# Designing a minibinder for redox-active disulfide protein 2

The surface this binder covers on its target, bacterial redox-active disulfide protein 2, is a largely nonpolar patch formed by a short helix and the loop that follows it. A segment nearer the N-terminus extends the site and contributes charged side chains.

Target sequence: MSLFNHGKKKEETSSRCCGNCDATGMAKAEHEKTEGARIKILGSGCAKCNQLEAATKAALEQLGMDTAIDHITDFSQIAAYGVMSTPALVVDGKVVSYGKVLRTEEVLKILQRVR

Starting binder, a helical protein of 94 residues: SRLLREIRRTLRKIERMSAKAVKRESKKLRRIMFRNIRKMERMGIPIKKPKRMVKELYRELKENPDMDAQDVKETFILQMLVFMIAVMRHLANN

This is the structural model for those sequences.
Amino acid sequence: MSLFNHGKKKEETSSRCCGNCDATGMAKAEHEKTEGARIKILGSGCAKCNQLEAATKAALEQLGMDTAIDHITDFSQIAAYGVMSTPALVVDGKVVSYGKVLRTEEVLKILQRVR
Amino acid sequence: SRLLREIRRTLRKIERMSAKAVKRESKKLRRIMFRNIRKMERMGIPIKKPKRMVKELYRELKENPDMDAQDVKETFILQMLVFMIAVMRHLANN
Repeated sequence: MSLFNHGKKKEETSSRCCGNCDATGMAKAEHEKTEGARIKILGSGCAKCNQLEAATKAALEQLGMDTAIDHITDFSQIAAYGVMSTPALVVDGKVVSYGKVLRTEEVLKILQRVR
Repeated sequence: SRLLREIRRTLRKIERMSAKAVKRESKKLRRIMFRNIRKMERMGIPIKKPKRMVKELYRELKENPDMDAQDVKETFILQMLVFMIAVMRHLANN
């Protein structure tokens, strides 16, 4: 039982990997912002996130745009965008909506400005 | 930094709690988050956005008592991570 009191856990080692977020983790998160699909959805993959993804795909299809969407589920990466709640919609590295599920027509208006 | 250690400790606690427990303890967690915000303010860290985050979450919980417990837990985790990043950036620049 004395081993429990030392507080040496695998989680602390994992936290040390996250502890490198002072430089390396933040750089990794910034790198992820500029890679992959033009359209990203931030969130854990819950029902709200899936609804936003469906609305966004519908809007992309209606505009004849590439329907590729990257769904970012890692909380450290999501937090690096500075969003305060999920789901969030990101277009070309810029957060255009957070904390709500946009309808297809709302996404259309956003996408028409950045075509 | 003592504040960074407090934030990390709170984040680990929330991660280990069940979603129902986080929702049940939301008022206590909100008080901890406001305490962290006051400490961030004393360090000179911009608090306008963090403060708005906590107020908005609390308003949503009051207005939506049936809010999914897992969504509540994930929002607390995300907000604590935003606090942690803000403190780390401040320390790196000062």

The binder's helix 4 makes most of the initial contacts. Its I77, L78, L81, V82 and I85 together cover target F75, I78, A79, M84 and S85, while binder M53 reaches target M84 from helix 3. Binder D71 and R89 form salt bridges with target K48 and E30, respectively.

All structures here are computer models, and every effect on binding is predicted from them rather than measured.

## 1. R8V/I77G

With R8V/I77G, the design is expected to be a weaker binder than the start, which remains the running best. Originally, binder R8 in helix 1 grazes target G19 and D22, and I77 in helix 4 rests on target F75. The variant cannot be placed reliably, so its contacts are unknown. Glycine removes a nonpolar side chain and tends to destabilize helices, making I77G the likelier cause, though the two changes are not separated.

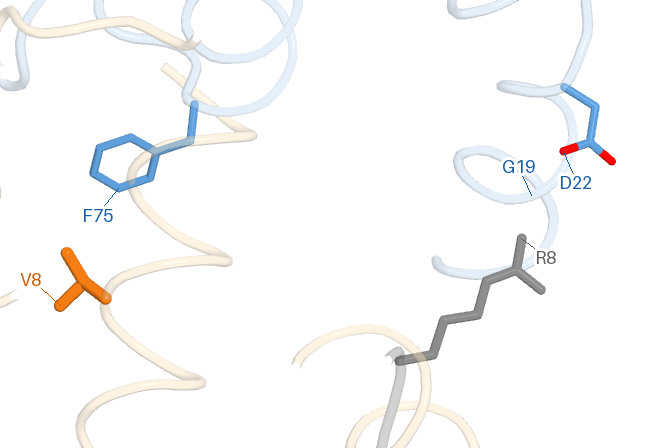
R8V near target G19, D22 and F75, with the variant overlaid on the earlier pose, the old side chain gray, the new one orange and target residues blue. Throughout, dashed lines are the polar contacts of just the one model drawn; some don't hold up in repeat predictions, and the text doesn't count them.

## 2. R12K/M88L

R12K/M88L is predicted to be neutral and is not kept. In helix 1, binder position 12 has no persistent target contact as either arginine or lysine. In helix 4, M88 lies against target C21 and D22, whereas leucine meets D22 and M26. Both changes preserve side-chain character, which may explain the tolerance.

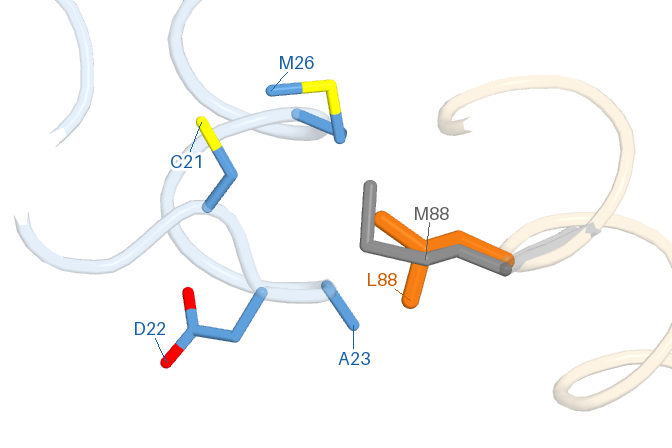
M88L beside target C21, D22, A23 and M26, with the old binder overlaid on the new pose.

## 3. R12F

Predicted affinity increases with R12F, and this variant becomes the running best. Neither side chain at this helix 1 position keeps hold of the target, so direct contacts do not explain the gain. Elsewhere, binder M53 adds contacts with target S85 and Y98, and binder Q79 hydrogen-bonds to the backbone of target M84, while the salt bridge to target K48 disappears. The effect may be indirect.

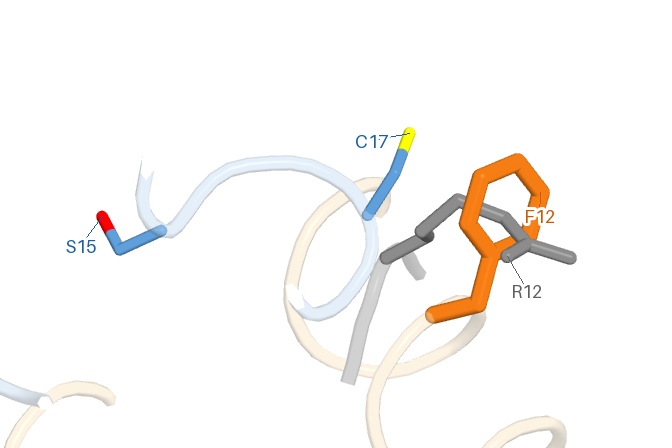
R12F shown with target S15 and C17.

## 4. V82W

V82W underperforms the running best in silico and is dropped. The valine in helix 4 fits against target A79, G82 and M84, but tryptophan retains only the last two. Binder K49 gains a hydrogen bond to the target backbone, while binder Q79 loses its own and the salt bridge to target E30 breaks. The indole ring is probably too large to sit so near the target loop.

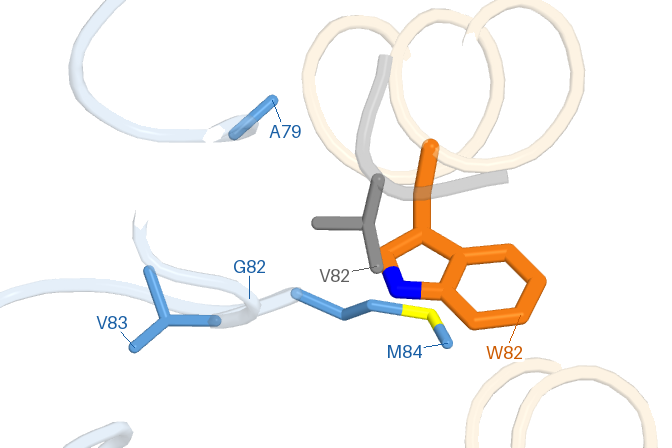
V82W beside target A79, G82, V83 and M84.

## 5. L11W/F12D

L11W/F12D is predicted to be strongly deleterious and is discarded. Before the change, L11 in helix 1 touches target C18 and F12 has no lasting partner on the target. Afterward, the model finds no dependable binding arrangement. Added bulk at 11, a charge replacing the ring at 12, or both could be responsible.

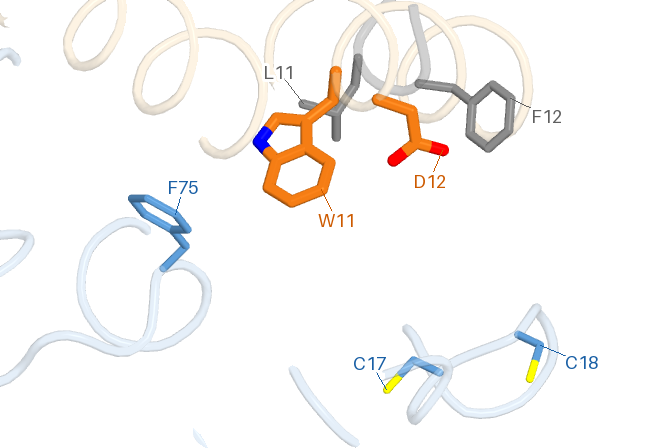
L11W/F12D with target C17, C18 and F75.

## 6. L81Q

Predicted affinity decreases sharply with L81Q, so leucine stays. In the running best, this helix 4 residue nestles against target C21 and F75, while the variant's placement is too uncertain to describe. A plausible reason for the loss is that burying an amide against nonpolar groups costs hydrogen bonds to water without replacing them.

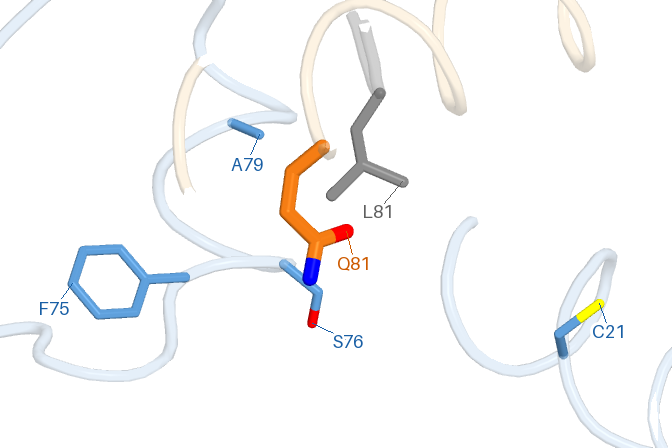
L81Q near target C21, F75, S76 and A79.

## 7. L81W/R89Q

By the score, L81W/R89Q is about level with the running best, and neither helix 4 change is kept. The binder shifts, and W81 holds on to target F75 while exchanging C21 for S76. Binder Q89 gives up arginine's salt bridge to target E30, but also its proximity to the like-charged target K33. Position 81 seems to accept a large hydrophobic residue, although opposing effects of the two changes could cancel.

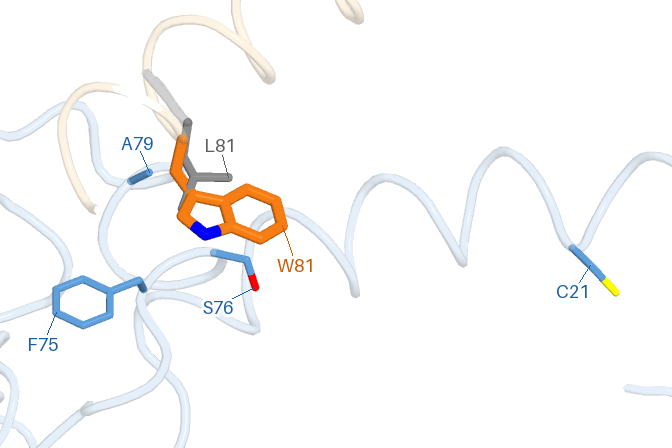
L81W near target C21, F75, S76 and A79.

## 8. L11W/F12M

The L11W/F12M variant is expected to be a much weaker binder and is set aside. No trustworthy pose emerges, so the fate of the contact between binder position 11 and target C18 is unknown. As in trial 5, tryptophan in helix 1 is a suspect. Both trials also remove the favorable F12, however, so neither isolates L11W.

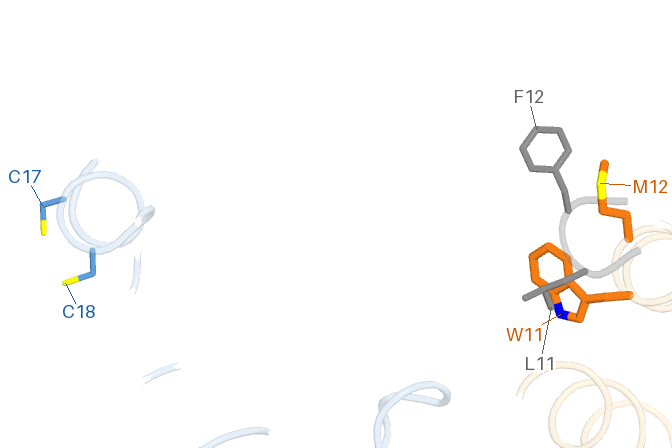
L11W/F12M with target C17 and C18.

## 9. K48E

K48E, in the binder's helix 3, is inferior by the score and is not carried forward. The lysine only brushes target M84, and glutamate makes no sustained contact. Binder M53 also loses target S85, and binder Q79 loses its hydrogen bond to the target backbone. The charge reversal may disturb how neighboring residues meet the loop.

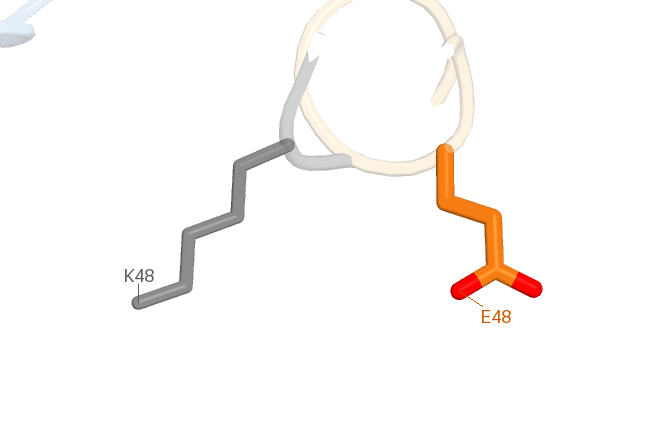
Binder K48E, with the old binder overlaid on the new pose and no target residue near enough to draw.

## 10. M88R

M88R leaves predicted affinity essentially unchanged, and the running best stands. Methionine in helix 4 lies across target C21, D22 and M26, whereas arginine settles on none of them. Since these contacts vanish at little apparent cost, they probably contribute little.

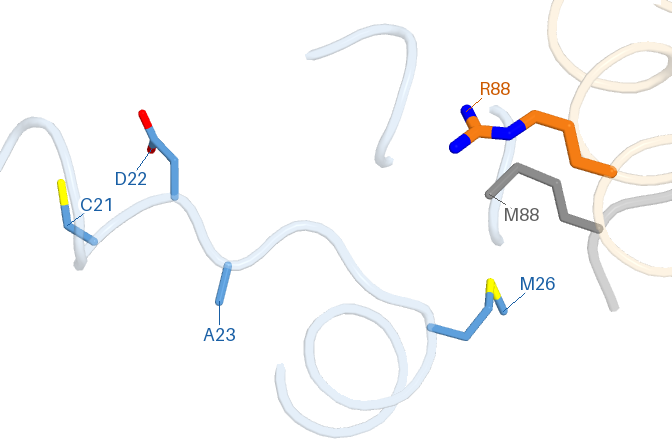
M88R with target C21, D22, A23 and M26.

## 11. V82M

V82M is predicted to be deleterious, so valine remains in helix 4. Methionine reaches the same target residues, A79, G82 and M84, but the binder moves. The salt bridge to target K48 returns, while binder Q79 loses its hydrogen bond and contacts with target S85 and M26 disappear. Together with V82W, this suggests limited room at position 82.

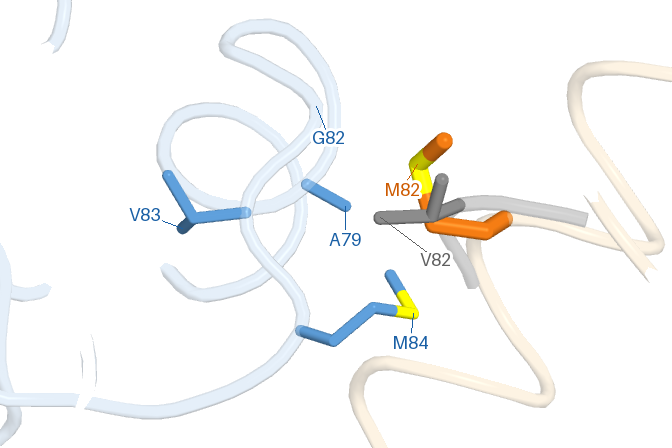
V82M beside target A79, G82, V83 and M84.

## 12. P50S

P50S outperforms the running best in silico by a wide margin and is carried forward with R12F. Both proline and serine at this helix 3 position only skim target M84. Nearby, though, binder V54 and L57 now close onto that methionine, and binder L81 gains target A79, while the contact with target S85 and binder Q79's hydrogen bond are lost. Proline restricts the backbone and lacks an amide hydrogen, so replacing it may let helix 3 settle more closely around target M84.

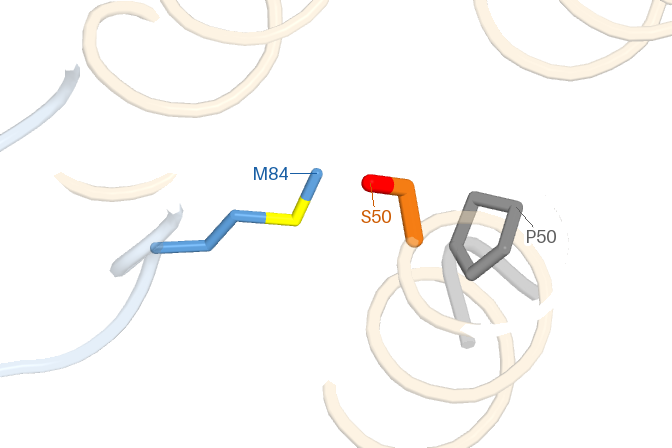
P50S near target M84.

## 13. E15L

E15L is expected to bind about as well as the running best and is not adopted. The helix 1 glutamate has only glancing contact with target C17 and C18, and leucine finds no regular partner. Binder D71 regains its salt bridge with target K48, with no evident net benefit.

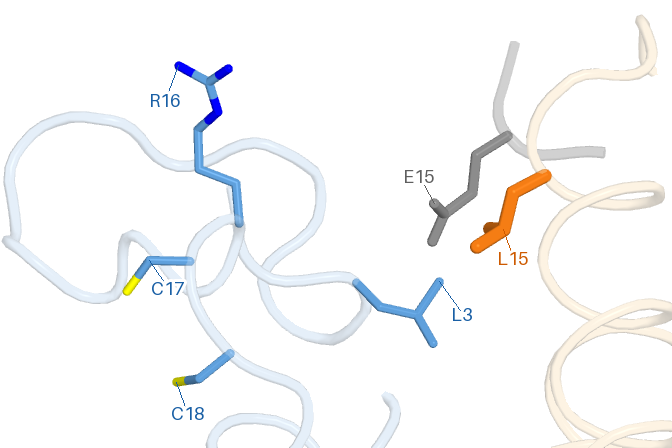
E15L with target L3, R16, C17 and C18.

## 14. M53Q/R89K

M53Q/R89K is superior by the score, and both changes join the running best. In helix 3, glutamine preserves methionine's contacts with target M84 and Y98 and adds hydrogen bonds to the backbone of target G82 and M84. An amide suits a loop whose backbone groups are available for pairing.

In helix 4, lysine keeps the salt bridge to target E30, loses arginine's hydrogen bond to the backbone of target A80, and no longer sits close to the positive target K33. The bridge from binder D71 to target K48 also returns. The new hydrogen bonds are an attractive explanation, but neither change is tested alone.

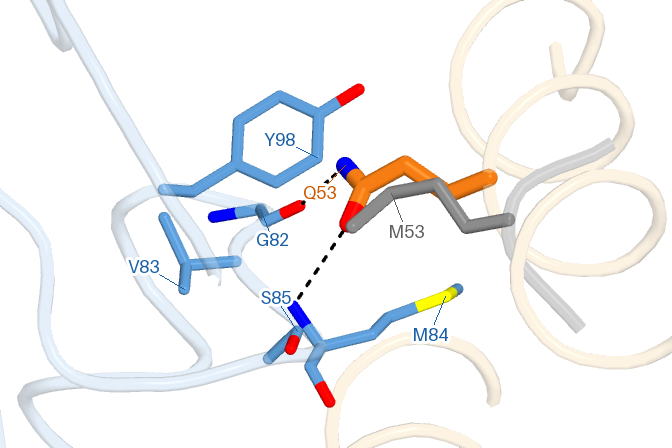
M53Q with target G82, V83, M84, S85 and Y98.

## 15. L11F

L11F is predicted to be neutral, and leucine is retained. In this design, neither residue at the helix 1 position engages the target consistently. An aromatic ring is therefore tolerated here, which cautions against blaming trials 5 and 8 on bulk alone.

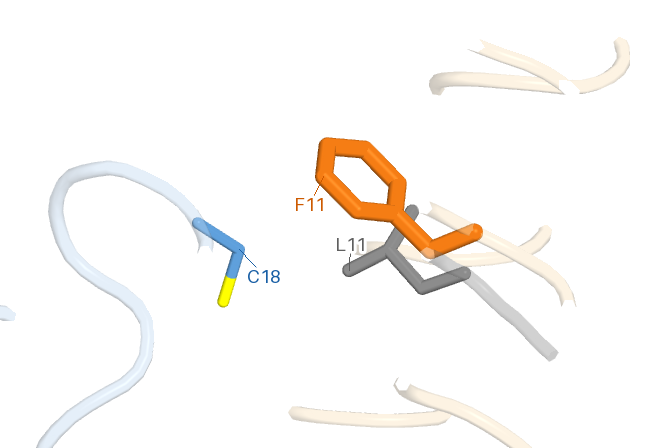
L11F shown with target C18.

## 16. E74D/I77Y

With E74D/I77Y, predicted affinity decreases greatly, and the pair is rejected. Both helix 4 positions touch target F75 before and after. Binder L78 gains target A79, but binder L57 leaves target M84 and the salt bridge to target K48 breaks. The shorter acid, the larger ring or both may spoil the fit despite keeping the same partner.

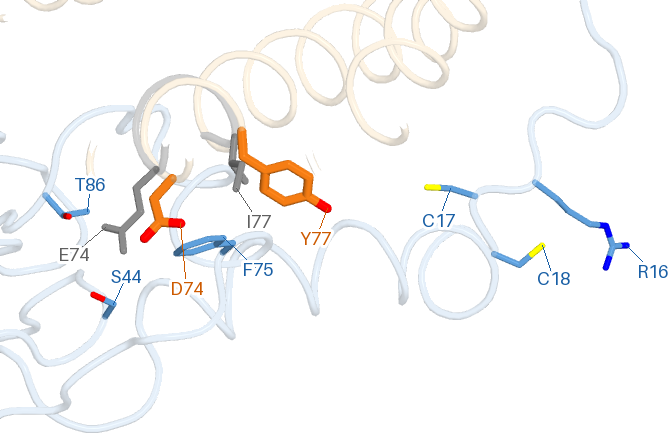
E74D/I77Y with target R16, C17, C18, S44, F75 and T86.

## 17. Q79F

Q79F underperforms heavily in silico, so glutamine stays. Either side chain contacts target M84 from helix 4, but with phenylalanine the binder repositions. Binder V54 and L57 lose target M84, although binder S50 gains it and new contacts form with target S44 and A79. The ring may displace the helix 3 packing that appears in trial 12.

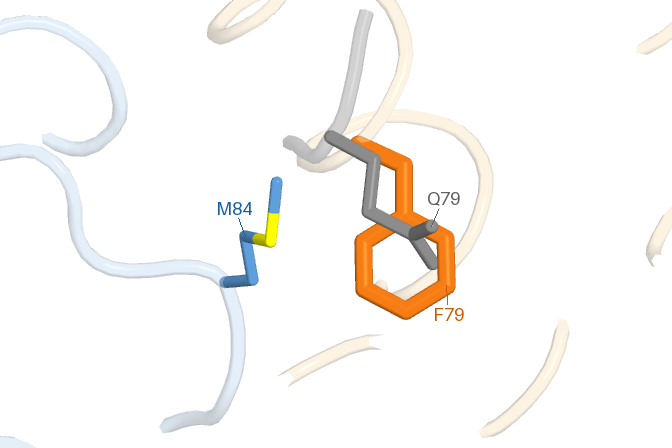
Q79F beside target M84.

## The resulting design

The overall best design comes from trial 14 and carries R12F/P50S/M53Q/R89K. It is expected to be a much stronger binder than the start, and its interface is modelled with confidence.

Final sequence: SRLLREIRRTLFKIERMSAKAVKRESKKLRRIMFRNIRKMERMGIPIKKSKRQVKELYRELKENPDMDAQDVKETFILQMLVFMIAVMKHLANN

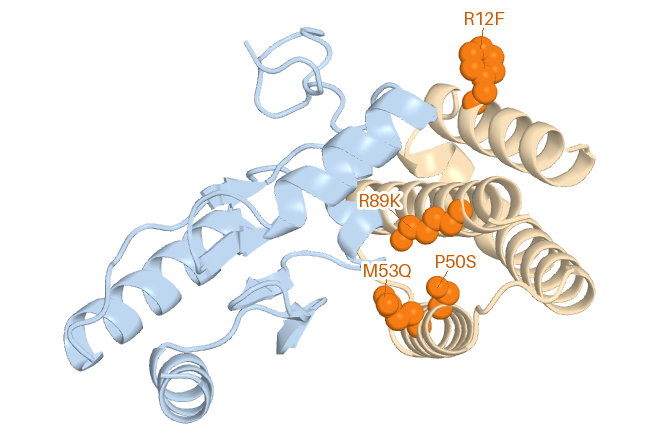
The whole final complex, with the target pale blue, the binder pale orange and side chains that differ from the start as orange spheres.

## What this target wants from a binder

The predictions favor a nonpolar face on helix 4, with binder I77, L78, L81, V82 and I85 covering target F75, I78, A79, A80 and M84. Position 81 appears to need a hydrophobic side chain, and position 82 a compact one such as valine.

They also favor enclosing target M84 with binder V54, L57, Q79 and F83, with serine preferred to proline at binder position 50. In the best model, binder Q53 hydrogen-bonds to the target loop's backbone and E56 to target Y98, while binder D71 and K89 pair with target K48 and E30. Binder Q53 and K89 are supported only as a pair. Phenylalanine is favored over arginine at binder position 12 despite lacking a stable contact, whereas positions 15 and 88 seem permissive.

In the binder, the predictions argue against larger residues at 82, glutamine at 81, phenylalanine at 79 and charge reversal at 48. They also disfavor R8V/I77G, E74D/I77Y and L11W combined with loss of F12, although the share of each change within those pairs is unresolved.